# Nanobody mutations against an IraD/Gp25-like domain-containing protein

The target was an IraD/Gp25-like domain-containing protein.

Target sequence: MIGMDRRTGQPLSGLAHLKQSIEDILSTPLGSRRMRPEYGSRLRRMVDLPLTEGWKSAVQAEVAYALGRWEPRIRLQSVKVVAVLGGSVTLLLRGIYQNNDVQLEVQP

Starting nanobody, numbered sequentially along the chain: EVQLVESGGGLVQAGGSLGLSCSASGLTSGIIIMGWYRQAPGKQREFVARIESKGDTDYADTVKGRFTISRDNAKNTVYLQMNSLKPEDTAVYYCSSLDKGGGVYWGQGTLVTVSS

Modelled complex:
Amino acid sequence: MIGMDRRTGQPLSGLAHLKQSIEDILSTPLGSRRMRPEYGSRLRRMVDLPLTEGWKSAVQAEVAYALGRWEPRIRLQSVKVVAVLGGSVTLLLRGIYQNNDVQLEVQP
Amino acid sequence: EVQLVESGGGLVQAGGSLGLSCSASGLTSGIIIMGWYRQAPGKQREFVARIESKGDTDYADTVKGRFTISRDNAKNTVYLQMNSLKPEDTAVYYCSSLDKGGGVYWGQGTLVTVSS
């Protein structure tokens, strides 16, 4: 369920922008932004690696770190890899956005 | 489930130093990263520093060379030594942890005020 503003009862403003920002951060290779080379994540490289015992944990850690650094509008509470198919991952993110619980599914 | 408690916040004059600590309790065996964030009045929360269980560290550019993060794995405690403090460092400082299962935990915050 998409989050609702508890005060007004309307869909949270900017959720589409939040999701777009999250996908941009996670899909941007480190060093690829000339003016901000630290922006992004290592996620694209990691999804090509073998699915070893520690792989899922490492992916979740990289996602949490990158979003913690670059997307302050969400207070992240959980990152779960919920599907891996064809060199891509599906992530379920849970956190607080504009004082409301939100859950976002992203496939960066 | 992990509970995080920060301590060490207070009032300090510009140019001074202050050490923060954060203790983790509960199901701490899965913690792989601990770190610090801060939020100044009227601003968004920002990354300050993180440390992985193996000791690798990373810092925001605004604090490099002035702040040092360290950890005591036996005590599940992370420290932030803040030197050469500036009024711009005034903020509530939050401890955060990430566990192997993807859980992200946050402390209640400790206030640091740097007076000019």
């Amino acid at each position: 369920m998409i989050g609702m503003d508890r005060r007004t009862g309307q869909p949270l403003s900017g959720l589409a922008h939040l999701k777009q920002s999250i996908e941009d951060i996670l899909s941007t290779p480190l060093g690829s932004r000339r003016m901000r080379p630290e922006y992004g994540s290592r996620l694209r490289r990691m999804v090509d690696l073998p699915l070893t015992e520690g792989w899922k944990s490492a992916v979740q850690a990289e996602v949490a770190y990158a979003l913690g650094r670059w997307e302050p509008r969400i207070r992240l509470q959980s990152v779960k890899v919920v599907a891996v198919l064809g060199g891509s991952v599906t992530l379920l993110l849970r956190g607080i956005y504009q004082n409301n619980d939100v859950q976002l599914e992203v496939q960066p | 489930e992990v509970q995080l408690v920060e301590s060490g916040g207070g009032l300090v004059q510009a140019g001074g130093s202050l050490g923060l600590s954060c203790s983790a309790s509960g199901l701490t065996s899965g913690i792989i990263i601990m770190g610090w964030y801060r939020q100044a009045p009227g601003k968004q929360r920002e990354f300050v520093a993180r440390i992985e269980s193996k000791g690798d560290t990373d810092y925001a550019d605004t604090v490099k060379g002035r702040f040092t993060i360290s950890r005591d794995n036996a005590k599940n405690t992370v420290y932030l030594q803040m030197n050469s403090l500036k009024p711009e460092d005034t903020a509530v400082y939050y401890c955060s942890s990430l566990d192997k299962g993807g859980g992200v935990y946050w402390g209640q915050g400790t206030l640091v005020t740097v007076s000019s």

All structures and effects described here were computed by a predictive model, and real binding may differ.

## 1. I33M

The CDR1 mutation I33M increased predicted affinity. Isoleucine had only grazed target A61, whereas methionine packed against Y65 on the same target helix. Its longer, flexible side chain probably reached an aromatic surface that the branched isoleucine could not. This mutant became the best design so far.

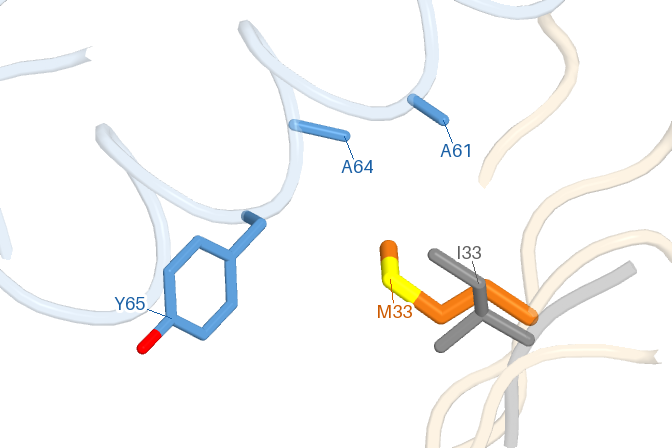
I33M near target A61, A64 and Y65, with the old side chain in gray, the new one in orange and target residues in blue. In every panel, a dashed line is a polar contact in that particular model; the discussion ignores those that don't recur across predictions.

## 2. I32V

With I32V, also in CDR1, predicted affinity was essentially unchanged. Both residues made only marginal contact with target S57 and A61, so the lost carbon apparently contributed little. I32 was retained.

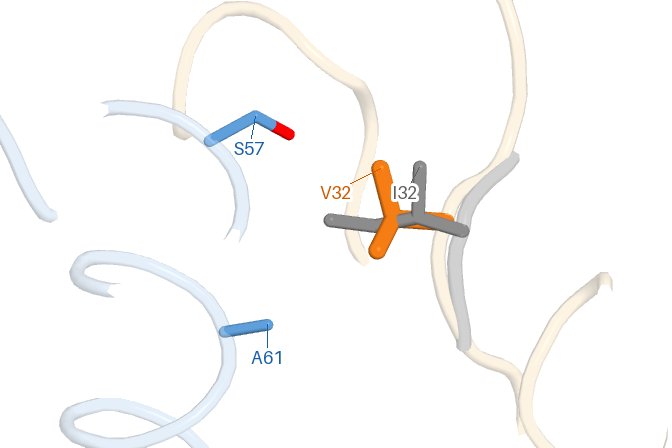
I32V near target S57 and A61.

## 3. I32S and K100H

The mutant combining I32S with K100H in CDR3 came out about level in the prediction. Serine brushed target S57 and A61 as isoleucine had. K100 had hydrogen-bonded to target S57 through its backbone, and histidine also bonded to that residue. The similar contacts suggested tolerance at both positions. Neither mutation was kept.

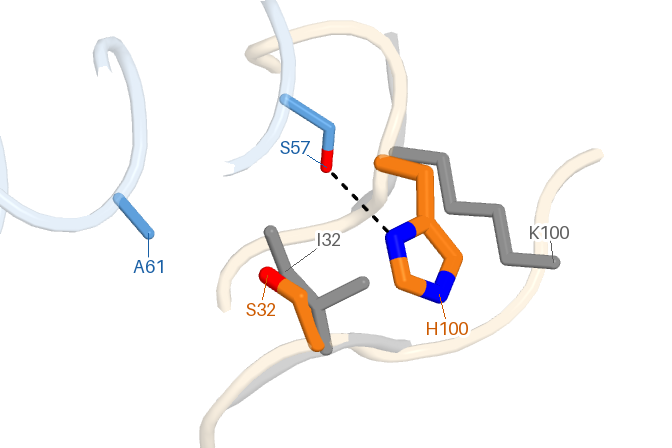
K100H and I32S near target S57 and A61.

## 4. L98Q and V104Y

Together, the CDR3 mutations L98Q and V104Y sharply decreased predicted affinity, and no reliable complex was obtained. L98 had packed on target A61 and A64. V104 had packed on L76 and Q77 of a target strand and formed a backbone hydrogen bond with Q77. A polar amide beside the alanines or a bulky ring against the strand could each have been disruptive. Both mutations were discarded.

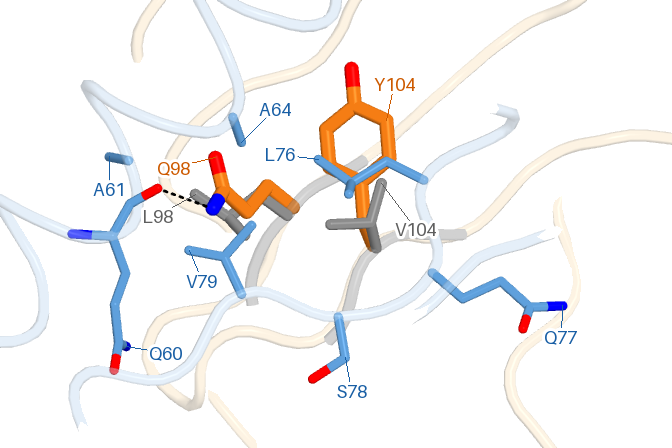
V104Y and L98Q near target Q60, A61, A64 and L76 to V79.

## 5. R50Q and L98W

Pairing R50Q in CDR2 with L98W put the mutant far behind in the prediction, with its placement on the target uncertain. R50 had packed on target Y65, and L98 on target A61 and A64. The shorter glutamine may have lost the tyrosine contact, or tryptophan may have crowded the helix. Neither was carried forward.

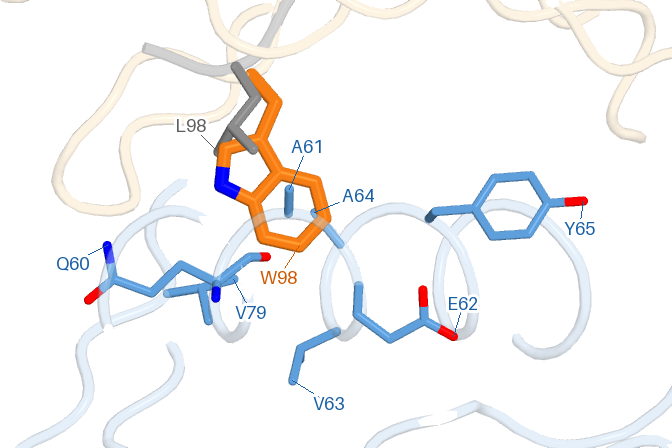
L98W overlaid on the earlier design's pose, near target Q60 to Y65 and V79.

## 6. M33I and V104D

Predicted affinity decreased steeply with M33I and V104D, and the binding mode was unresolved. The reversion removed the methionine that had packed on target Y65, but the starting design had formed an interface without it. V104D was therefore the likelier cause, since burying a carboxylate beside the hydrophobic target L76 would be costly. The mutant was dropped.

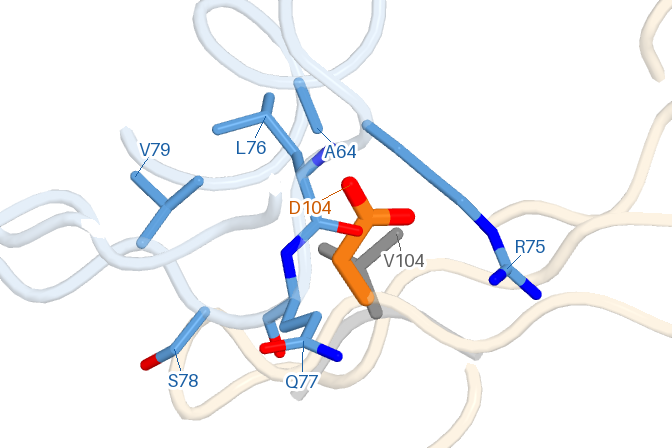
V104D overlaid on the earlier design's pose, near target A64 and R75 to V79.

## 7. G102K

On its own, G102K in CDR3 caused a large decrease in predicted affinity and left no dependable pose. G102 had formed a backbone-to-backbone hydrogen bond with target V79. Glycine allows close approach and backbone angles that other residues disfavor, and the loop may have needed either property here. G102 was retained.

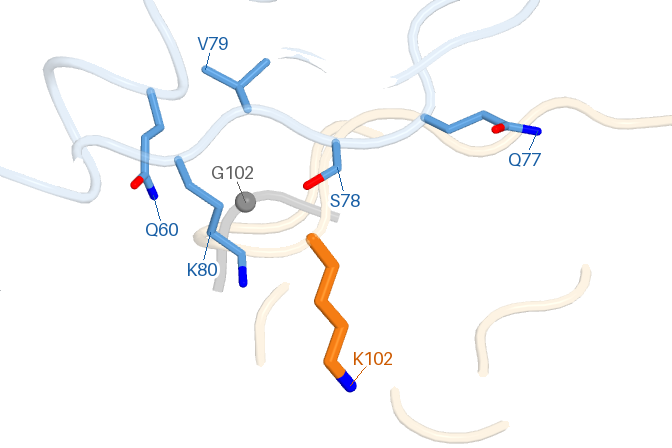
G102K overlaid on the earlier design's pose, near target Q60 and Q77 to K80.

## 8. S29L and V104I

The mutant carrying S29L in CDR1 and V104I came out ahead in the prediction. Position 29 had no persistent target contact before or after. I104 preserved valine's packing on target L76 and Q77 and its backbone bond to Q77, and also reached target S78. A slightly larger side chain with the same strand-favoring branching plausibly fitted better, although an indirect effect of S29L could not be excluded. Both mutations entered the best design so far.

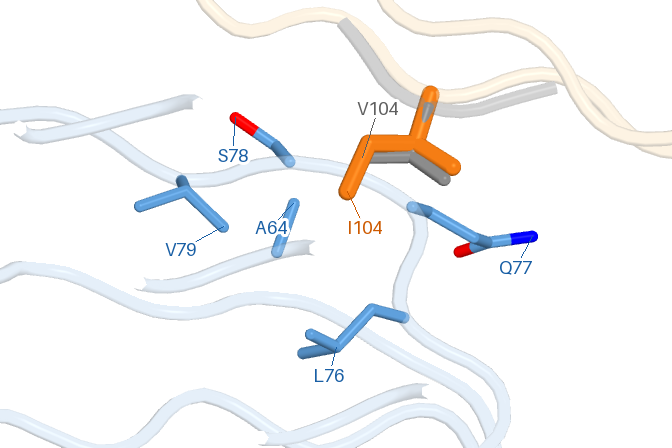
V104I near target A64 and L76 to V79.

## 9. Y59R and G102P

Y59R in CDR2, combined with G102P, decreased predicted affinity substantially. The faint contact between Y59 and target R69 disappeared. Proline kept the backbone bond to target V79 and packed on target K80, while binder L98 lost contact with target A64. The rigid ring may have shifted CDR3, although the two mutations were not separated. Neither was kept.

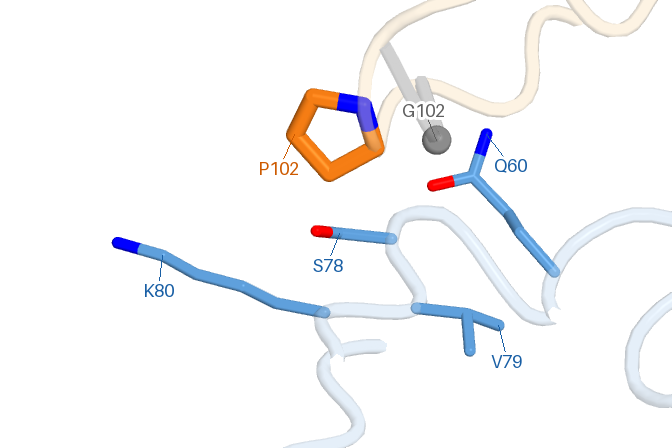
G102P near target Q60, S78, V79 and K80.

## 10. L98Q

Tested alone, L98Q came out behind in the prediction. Glutamine still packed on target A61 and hydrogen-bonded to the backbone of target Q60, but lacked leucine's contact with target A64. Binder R45 also gained packing on target R75. The new contacts apparently did not compensate for placing a polar group on a nonpolar patch, and L98 was retained. The milder loss suggested that V104Y had contributed to the result of mutant 4.

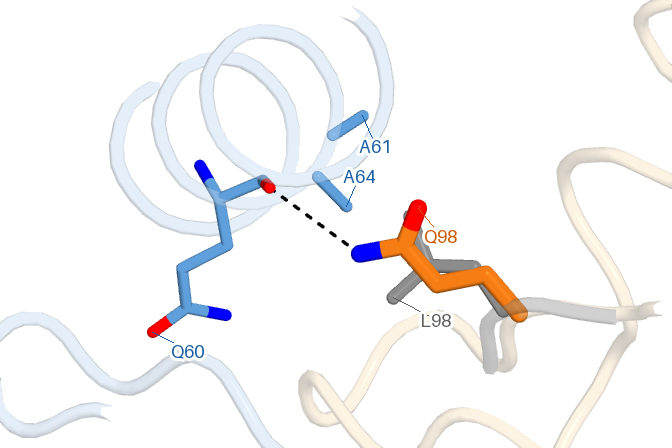
L98Q near target Q60, A61 and A64.

## 11. G103K and I104L

Predicted affinity changed little with the CDR3 mutations G103K and I104L. Glycine had skimmed target Q77, and lysine touched Q77 and S78 only lightly. L104 kept the contacts with target L76 and Q77, including the backbone bond, and exchanged target S78 for A64. Elsewhere, binder L98 lost target A64, and binder D58 lost its hydrogen bond to target Y65 and salt bridge with target R69. Position 104 thus appeared to accept another medium-sized aliphatic residue, but neither mutation was adopted.

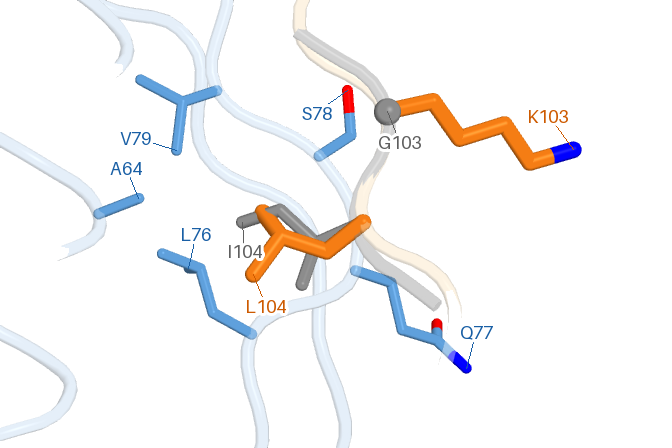
I104L and G103K near target A64 and L76 to V79.

## 12. Y59M and G102N

The Y59M and G102N mutant fell far behind in the prediction. Methionine, like tyrosine, scarcely reached target R69. Asparagine kept the backbone bond to target V79 and added packing there, but binder K100 lost its backbone bond to target S57. Accommodating a side chain at 102 may have displaced the neighboring part of the loop. Both mutations were discarded.

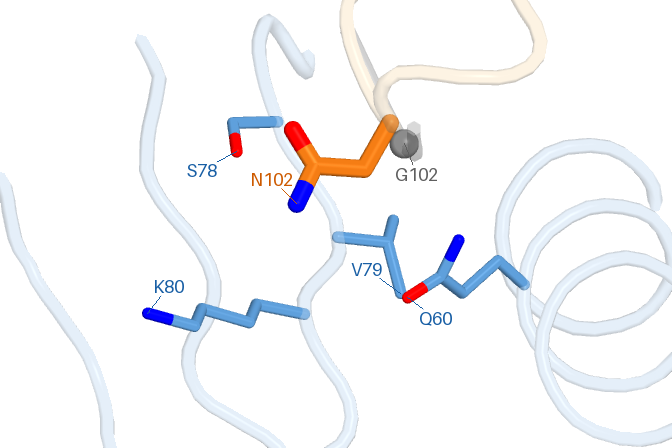
G102N near target Q60, S78, V79 and K80.

## 13. L98F and G101F

Introducing L98F and G101F into CDR3 decreased predicted affinity. F98 added target Q60 to leucine's contacts with A61 and A64, and F101 kept glycine's backbone bond to target K80. Binder I104 gained packing on target A64, while binder I32 lost it on target S57. These contacts did not clearly explain the decrease or identify the ring responsible. The mutant was dropped.

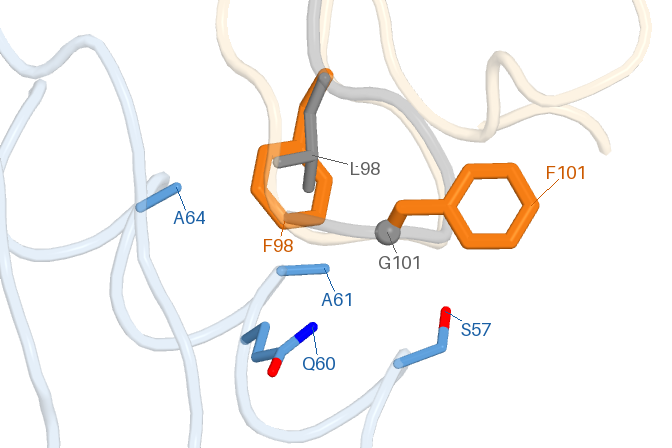
L98F and G101F near target S57, Q60, A61 and A64.

## 14. Y59F and G102R

A large decrease in predicted affinity followed Y59F and G102R, and the nanobody could not be placed reliably. Y59F removed only a hydroxyl from a residue at the fringe of target R69. The more probable cause was the long, charged arginine replacing the glycine that had bonded to target V79. Neither mutation was kept.

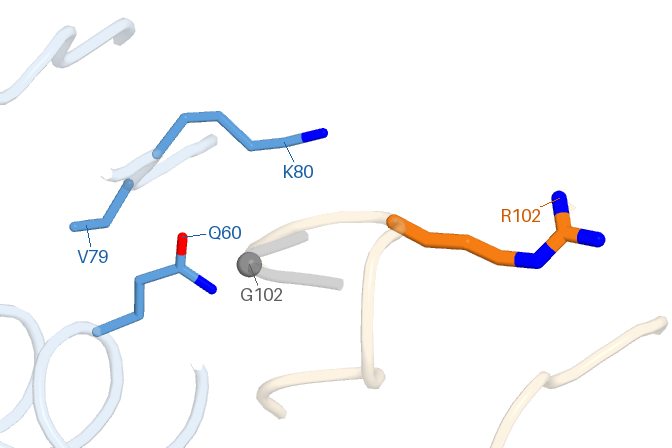
G102R overlaid on the earlier design's pose, near target Q60, V79 and K80.

## 15. Y59F and G102L

With G102L as its partner, Y59F came out far behind in the prediction, again without a trustworthy pose. Leucine is uncharged, so charge alone was unlikely to explain the losses at 102. The simpler inference was that pairing with target V79 depended on glycine's size or flexibility. This mutant was also discarded.

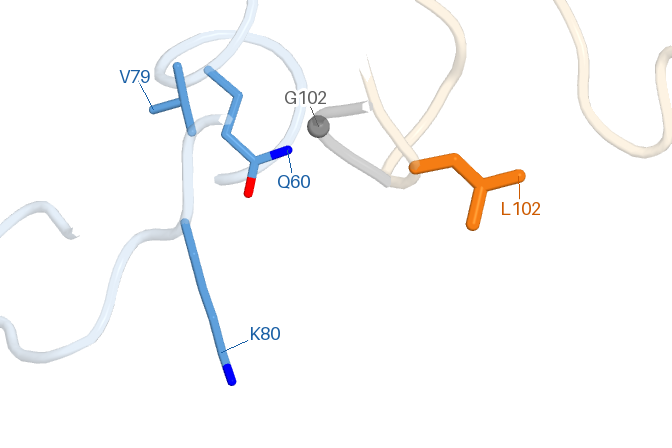
G102L near target Q60, V79 and K80.

## 16. G30P and G103N

Predicted affinity increased with G30P in CDR1 and G103N. G103 had only skimmed target Q77, whereas asparagine hydrogen-bonded to target K80, a suitable partner for a neutral amide. Position 30 made no lasting target contact, although proline may have stiffened CDR1, so the gain could not be assigned to either mutation. It came despite binder D58 losing its polar bonds to target Y65 and R69, and binder I104 losing target S78. This mutant became the best design so far.

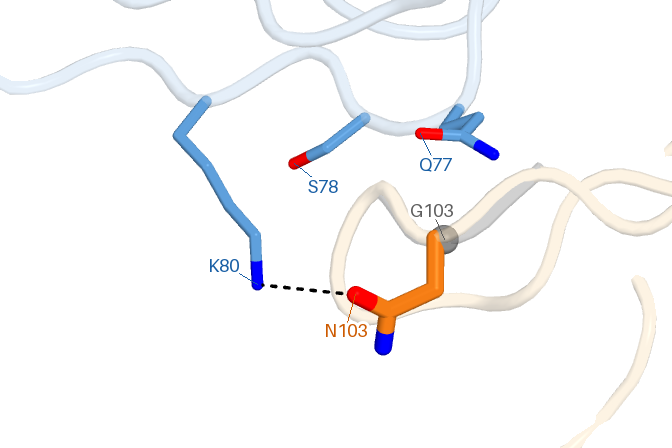
G103N near target Q77, S78 and K80.

## 17. R50H and G102K

R50H together with G102K greatly decreased predicted affinity and gave no well-defined complex. R50 had packed on target Y65 but lay near the like-charged target R42, a repulsion that histidine might have eased. However, G102K had already been enough to disrupt the modelled interface, presumably through the pairing with target V79, so the effect of R50H remained unknown. Neither was carried forward.

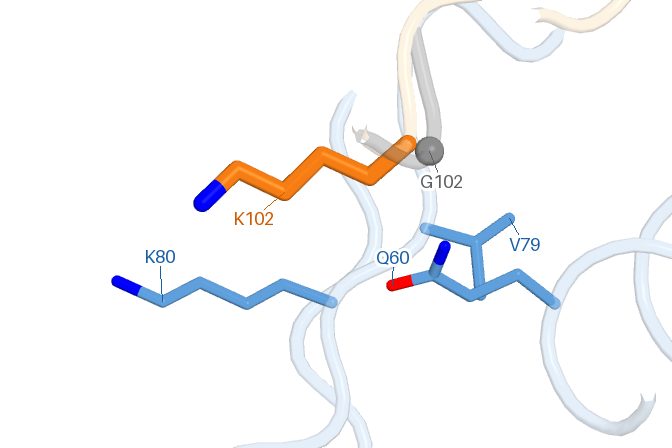
G102K near target Q60, V79 and K80.

## 18. Y59D and K100N

The Y59D and K100N mutant finished roughly even with the best design so far in the prediction. Aspartate, like tyrosine, only grazed target R69 and formed no salt bridge. N100 lightly touched target S57 and Q60 without lysine's backbone bond to S57, and binder M33 lost contact with target A61. The tolerance at 59 supported position 102 as the main source of the losses in mutants 9, 12, 14 and 15. Neither mutation was adopted.

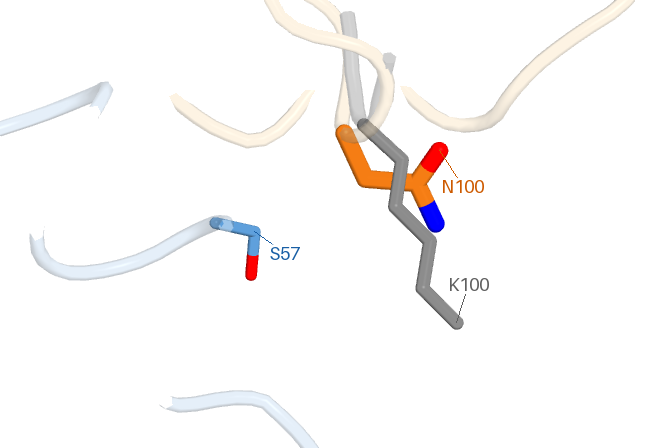
K100N near target S57.

## The final design and what the target favors

Mutant 16 was the best overall, carrying S29L, G30P, I33M, G103N and V104I. It came out far ahead of the starting design in the prediction, with a confidently modelled interface.

Final sequence: EVQLVESGGGLVQAGGSLGLSCSASGLTLPIIMMGWYRQAPGKQREFVARIESKGDTDYADTVKGRFTISRDNAKNTVYLQMNSLKPEDTAVYYCSSLDKGGNIYWGQGTLVTVSS

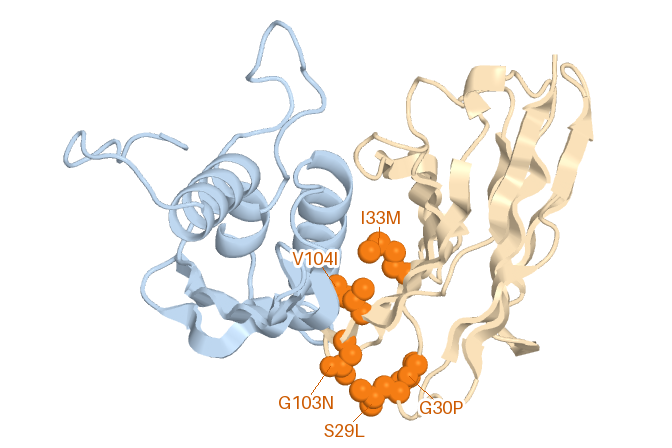
The final complex, with the target in pale blue, the nanobody in pale orange and the side chains that differ from the start as orange spheres.

The predictions favored a binder that paired CDR3 with a target strand while covering the adjacent helix. Along the strand, binder G102 and I104 made backbone bonds to target V79 and Q77, supported by bonds from binder G101 and N103 to target K80. Position 102 favored glycine, 104 a medium-sized aliphatic residue, and 103 possibly a small polar amide.

On the helix, the predictions favored flexible, nonpolar methionine at binder position 33, against target A61, A64 and Y65, and leucine at 98. Binder F47, R50 and D58 also packed on target Y65. The framework residues Y37, Q44, R45 and W106 extended the interface over target G68, P72 and I74 to L76, but were not varied. Binder positions 32, 59 and 100 appeared tolerant, and the D58 salt bridge appeared dispensable.

The clearest changes to avoid were replacing G102 and putting polar glutamine at 98. Aspartate or tyrosine at 104 and aromatic rings at 98 or 101 also looked unfavorable in the predictions, although each was tested only alongside another mutation.